A proline, its side chain closed into a small nonpolar ring, sits in a helix of our target, a bacterial HTH gntR-type domain-containing protein.

Here is the target: MKIDMNSEKPIFIQIAEGVEDGILTGIFPEEEQIPSITEFSVNYKINPATALKGINLLVDENIIFKKRGVGMFVTKGAVKKLKQKRQNQFYDNYISKLIDEAKRLGITGDEIIAMVERGFSK

And here is the 94-residue minibinder we started from: GEEYYDSDVFYNMLENAAKDGEEMIKDPRFIDLIKELAELAEKAKKKGIKISKSKAKKIAKLIVMLFEEDYSLEEKIEALKKVIKVAKKVIKEN

Computed backbone of the complex, before any changes:
């Protein structure tokens, strides 16, 4: 997990996405325990309130759950749920920004399609 | 050997906890303690206090309690008192 203090993205969102990435890549396997909020805070030098805010997003979405007095665990089925979530956000997170930049540079839609086709053929 | 963080870590931990706590809890007793914590943050900044990883974990655990909804106001006040006590000890030992 790498936190960018200069990013437009709030730190608590970056924390939530970092944990999601860990789940998607298998670093945090489903049904297994993940590091505590305190461990995230100390290891990445993150304000505990901010780390808690990021973690709570995932708890609210049932991507992880808390066992009181034990710790936090990855929910069964979290990988599938995260993939669906990321797919649903794909346009807003990537396509919209791509289109905005293309318009600023005078790149046409046909040129974008050609670039994407080349990307998938690599 | 015990790992130590750069001096900005300790005072930032205290300063951020004070700012976030002041926004979340309006109880006069809690606010008085938050003001004391902010003063300790300033003192730690001026003295360039470096905190060990083990002490940072202890303080971070107590700070997390301030913001978790499962804790009562009284439990949060006690946690904040403990943050202040530990922070004073860290400053005195440096």

Every structure was predicted, and every effect on binding was computed from the modelled interface rather than measured.

The first design changed the binder's tyrosine 5 to phenylalanine, in a loop. The starting binder had no reliable placement on the target, so there were no contacts to read. With this mutation, binding would probably be about the same. The placement stayed uncertain.

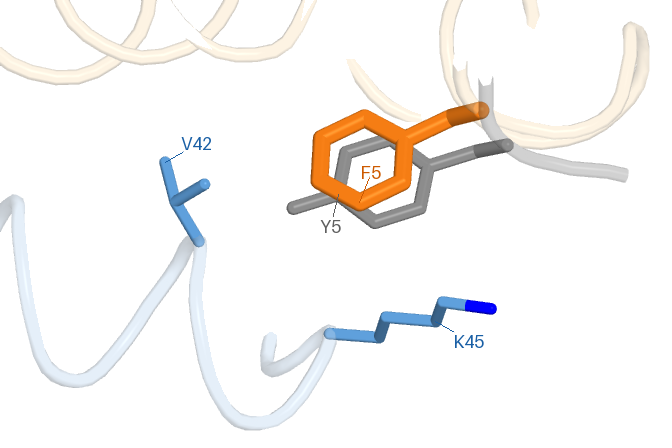
Tyrosine 5 to phenylalanine near target Val42 and Lys45, with the old side chain gray, the new one orange and target residues blue. The close-ups each come from a single predicted structure, whose polar contacts are dashed; the description keeps to bonds found in a majority of the models.

Next came phenylalanine 67 to leucine in helix 3 and glutamate 68 to aspartate in the following loop, again without known contacts. For this variant, predicted affinity improved, making it the running best. The binder now settled, with Leu67 against target Ala49, and Asp68 touching target Leu52 and forming a salt bridge with target Lys66. Smaller side chains may have fitted better, though neither mutation was tested alone.

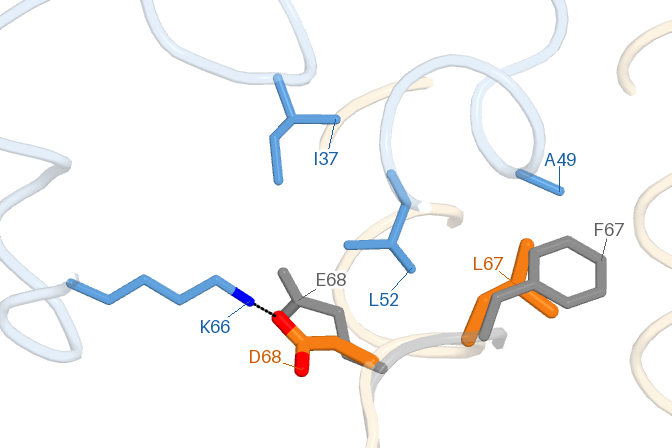
Glutamate 68 to aspartate and phenylalanine 67 to leucine, with target Ile37, Ala49, Leu52 and Lys66.

Then came isoleucine 63 to tyrosine and aspartate 70 to isoleucine. Ile63, in helix 3, rested on target Pro48, while the loop's Asp70 paired with target Lys66. When these entered the running best, modelled binding weakened. Tyr63 still met the proline and Ile70 lay against target Lys66 and Arg68, but the salt bridge was gone, a plausible cost.

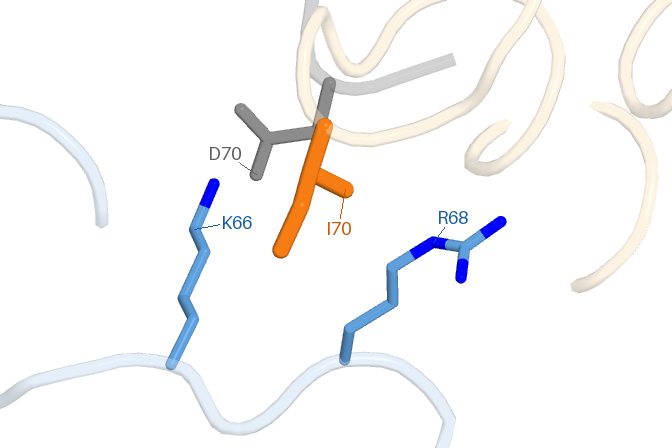
Aspartate 70 to isoleucine, with target Lys66 and Arg68.

Methionine 65 to glutamate and alanine 87 to leucine altered positions in helices 3 and 4 with no lasting target contact. Bearing both, the binder was predicted to bind more strongly, and it became the running best. Neither new residue engaged the target, so the contacts did not explain the gain.

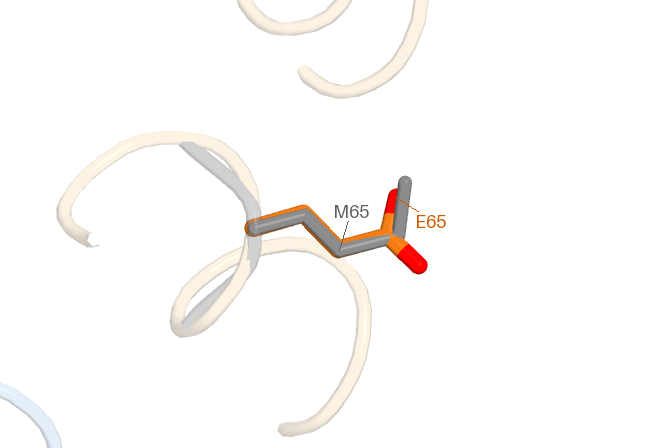
Methionine 65 to glutamate, with no target residue close enough to draw.

Tyrosine 5 to glutamate came with aspartate 68 to glutamate. Tyr5 lay on target Val42 and hydrogen-bonded to its backbone, and Asp68 held target Leu52 and Lys66. If these mutations were made, binding would probably be severely compromised. The binder lost its defined placement, perhaps through the missing ring, the longer acid at 68, or both.

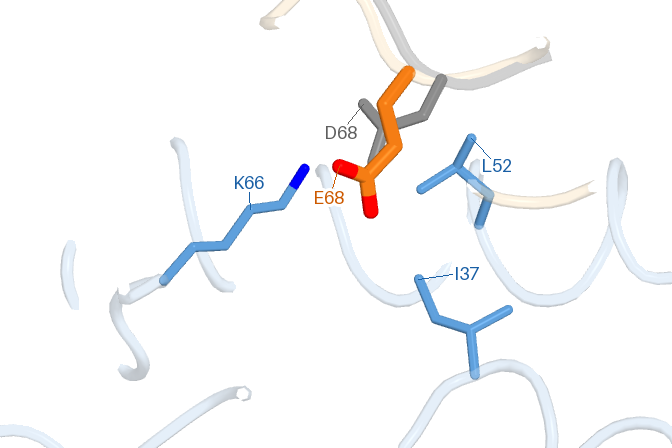
Aspartate 68 to glutamate, with target Ile37, Leu52 and Lys66.

Alanine 60 to leucine enlarged a helix 3 residue that grazed target Thr38 and Val42. For this variant, computed affinity improved greatly, and the mutation was kept. Leu60 only brushed those residues and target Pro48. In the binder's helix 1, however, Met13 gained target Lys45 and Ile46, and Asn16 hydrogen-bonded to target Asn47. The leucine may have helped seat that helix.

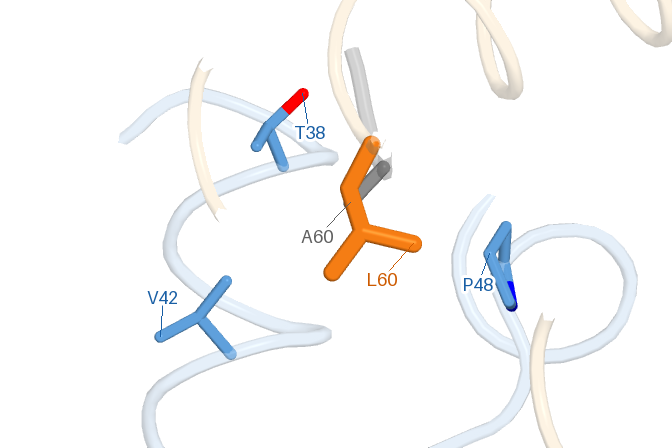
Alanine 60 to leucine, with target Thr38, Val42 and Pro48.

Valine 9 to glutamate and methionine 13 to asparagine followed, in helix 1. Both old residues touched target Lys45, and Met13 also covered target Ile46 and Pro48. With these in the running best, predicted binding weakened sharply. Glu9 stayed on the lysine, Asn13 kept only the proline, and neighbouring polar bonds disappeared. This patch seemed to favor nonpolar packing, which even a lysine's long stem can offer.

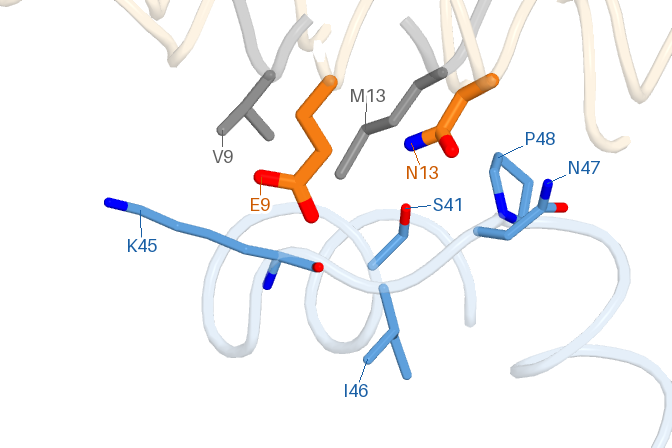
Methionine 13 to asparagine and valine 9 to glutamate, with target Lys45, Ile46, Asn47 and Pro48.

Leucine 60 to alanine and leucine 67 to phenylalanine restored two starting residues. Leu60 skimmed target Thr38, Val42 and Pro48, and Leu67 sat on target Pro48 and Ala49. Bearing these, the binder was expected to bind far less strongly. Both positions lost the proline, suggesting that enclosing it mattered.

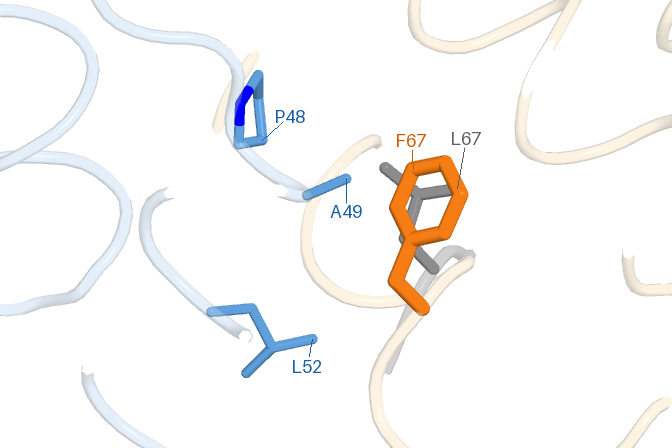
Leucine 67 to phenylalanine, with target Pro48, Ala49 and Leu52.

Tyrosine 5 to phenylalanine returned alongside lysine 57 to arginine in helix 3; both old residues touched target Val42. Were these made, binding would probably be little changed. Phe5 lost the hydrogen bond and binder Asp6 lost target Lys45, while Arg57 formed a salt bridge with target Glu39, possibly compensating.

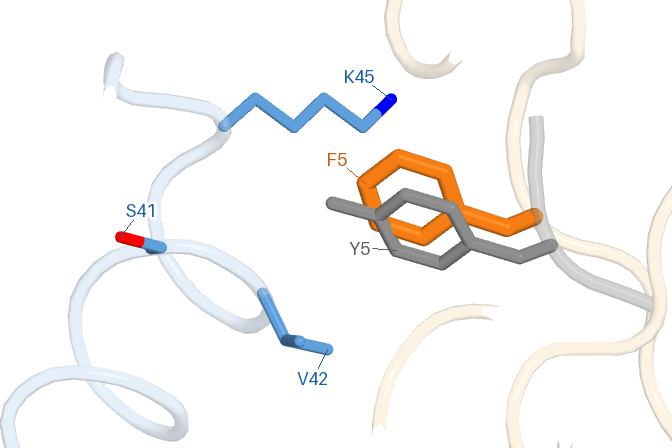
Tyrosine 5 to phenylalanine, with target Ser41, Val42 and Lys45.

Tyrosine 5 to isoleucine removed the ring that lay on target Val42. Predicted affinity held steady. Ile5 hardly reached the valine, while the binder's helix 3 gained contacts with target Thr38 and Val42. Apparently neither ring nor hydroxyl was essential.

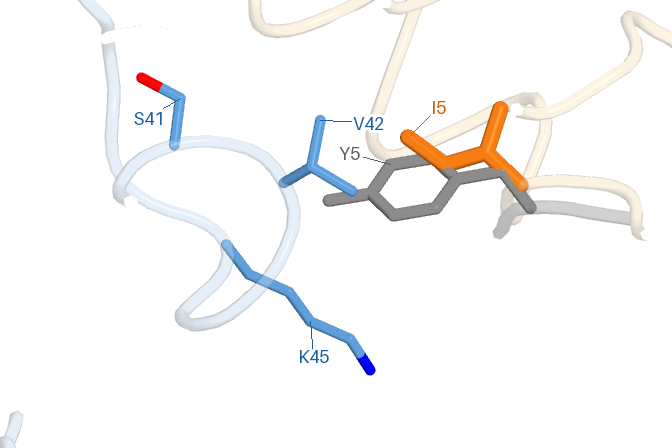
Tyrosine 5 to isoleucine, with target Ser41, Val42 and Lys45.

Methionine 13 to arginine was paired with glutamate 75 to aspartate. Met13 spanned target Lys45, Ile46 and Pro48, and Glu75, in helix 4, formed a salt bridge with target Arg68. When these were introduced, modelled binding weakened greatly. No dependable placement remained. A positive charge beside the target's lysine, or an acid with less reach, could have been responsible.

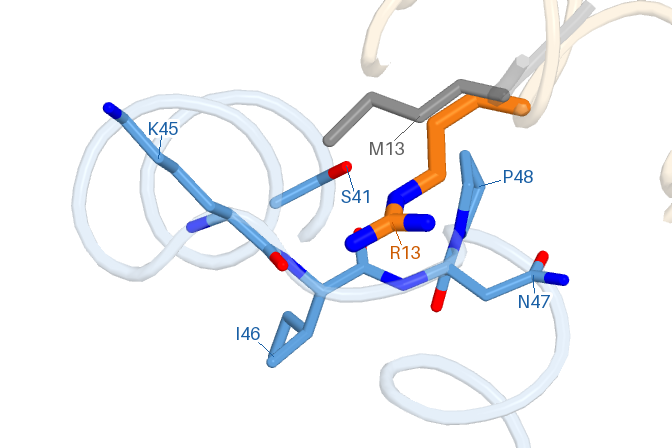
Methionine 13 to arginine, with target Lys45, Ile46, Asn47 and Pro48.

Next were valine 64 to leucine and leucine 67 to phenylalanine, in helix 3. Val64 touched target Ile37 and Leu52, and Leu67 touched target Pro48 and Ala49. Carrying both, the binder was predicted to bind less strongly. Leu64 traded target Leu52 for Thr38 and Pro48, and Phe67 kept only the alanine. The added bulk may have shifted the helix.

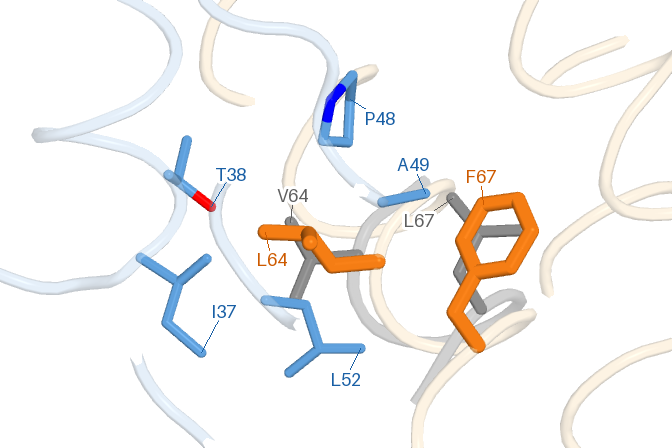
Valine 64 to leucine and leucine 67 to phenylalanine, with target Ile37, Thr38, Pro48, Ala49 and Leu52.

Aspartate 8 to glutamate lengthened a helix 1 residue with no stable partner on the target. With this mutation, binding would probably be untouched. Glu8 found no partner either, which likely explained it.

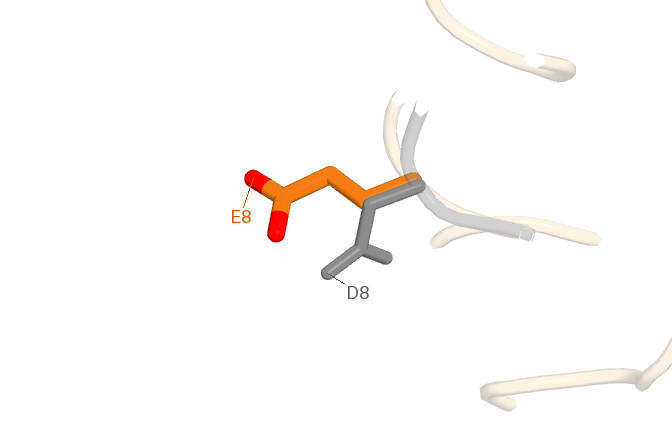
Aspartate 8 to glutamate, with no target residue within drawing range.

Asparagine 16 to glutamate replaced the side chain hydrogen-bonded to target Asn47. For this variant, computed affinity stayed level. Glu16 kept the contact without the bond, so that bond seemed dispensable.

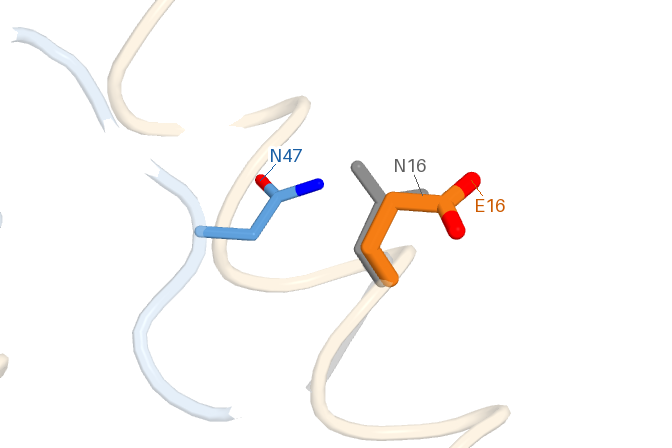
Asparagine 16 to glutamate, with target Asn47.

Lysine 53 to valine came with leucine 67 to tryptophan. In helix 3, Lys53 grazed target Val42 and Asn43, and Leu67 covered target Pro48 and Ala49. When these entered the running best, predicted binding fell steeply. Val53 made no lasting contact. Trp67 reached target Leu52, but binder Val64 and Asp68 lost it, as though the large ring had crowded them out.

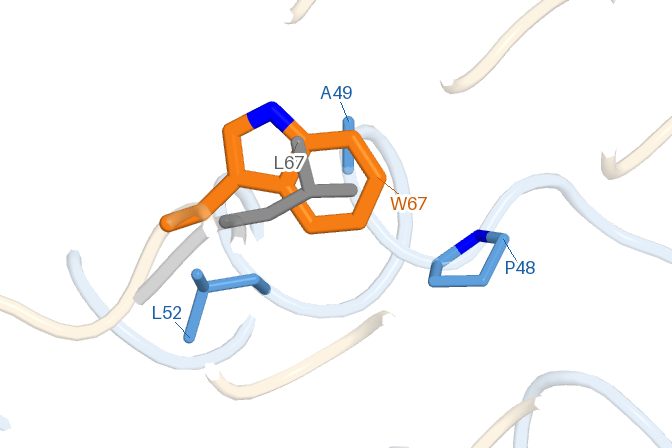
Leucine 67 to tryptophan, with target Pro48, Ala49 and Leu52.

Leucine 60 to phenylalanine and lysine 61 to glutamate changed neighbours that both brushed target Thr38, with Leu60 also skimming target Val42 and Pro48. Bearing these, the binder was expected to bind less tightly. Phe60 pressed on the valine and proline, and Glu61 on the threonine, but binder Met13 lost the proline and binder Asp6 its salt bridge. Closer packing by one helix may have disturbed the other.

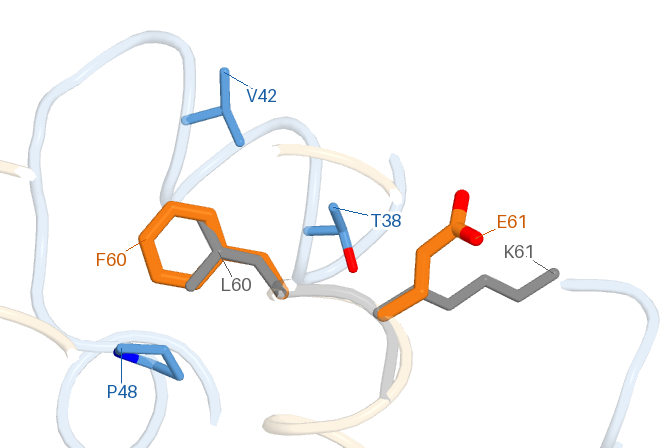
Leucine 60 to phenylalanine and lysine 61 to glutamate, with target Thr38, Val42 and Pro48.

Tyrosine 5 to arginine and aspartate 68 to methionine replaced, respectively, the partner of target Val42 and that of target Leu52 and Lys66. If these were made, binding would probably be badly compromised. The binder no longer settled in a clear position. Methionine could not keep the salt bridge, though the arginine may also have contributed.

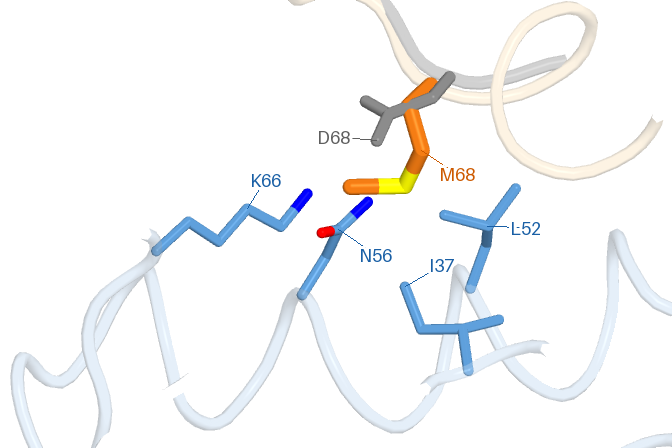
Aspartate 68 to methionine, laid onto the earlier design's pose, with target Ile37, Leu52, Asn56 and Lys66.

Aspartate 20 to threonine changed a helix 1 residue resting on target Ala49. Predicted affinity held steady. Thr20 kept that contact, suggesting the charge was unnecessary, and binder Asn16 lost its hydrogen bond at no evident cost.

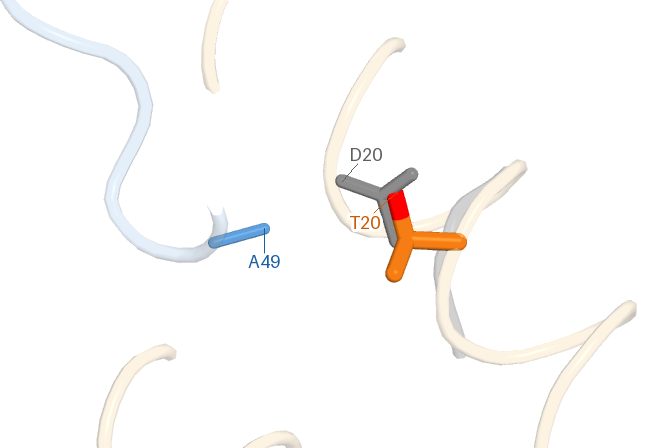
Aspartate 20 to threonine, with target Ala49.

The best design overall, predicted to bind far better than the start, therefore carried alanine 60 to leucine, methionine 65 to glutamate, phenylalanine 67 to leucine, glutamate 68 to aspartate and alanine 87 to leucine.

Here is its sequence: GEEYYDSDVFYNMLENAAKDGEEMIKDPRFIDLIKELAELAEKAKKKGIKISKSKAKKILKLIVELLDEDYSLEEKIEALKKVIKVLKKVIKEN

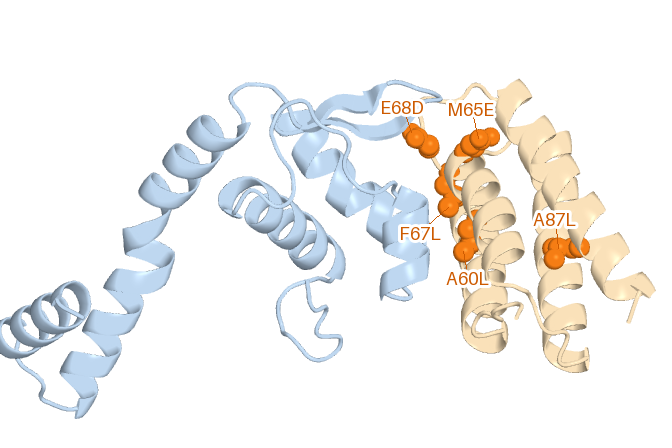
The whole final complex, with the target pale blue, the binder pale orange and side chains differing from the start as orange spheres.

So what did this target want? The predictions favored medium-sized nonpolar side chains around its Pro48 and nearby Ile37, Ala49 and Leu52, supplied by binder Met13, Leu60, Ile63, Val64 and Leu67, with binder Val9 on target Lys45. Only Leu60 showed its benefit in isolation. They also favored acids facing the target's positive charges: binder Asp68 and Asp70 at target Lys66, and binder Glu75 at target Arg68.

Binder positions 8, 16 and 20 tolerated the mutations tried, and position 5 accepted phenylalanine or isoleucine. The things to avoid, all inferred from paired mutations, were aromatic bulk at 60, 63 or 67, polar or charged residues at 9 and 13, and removing or resizing those acids.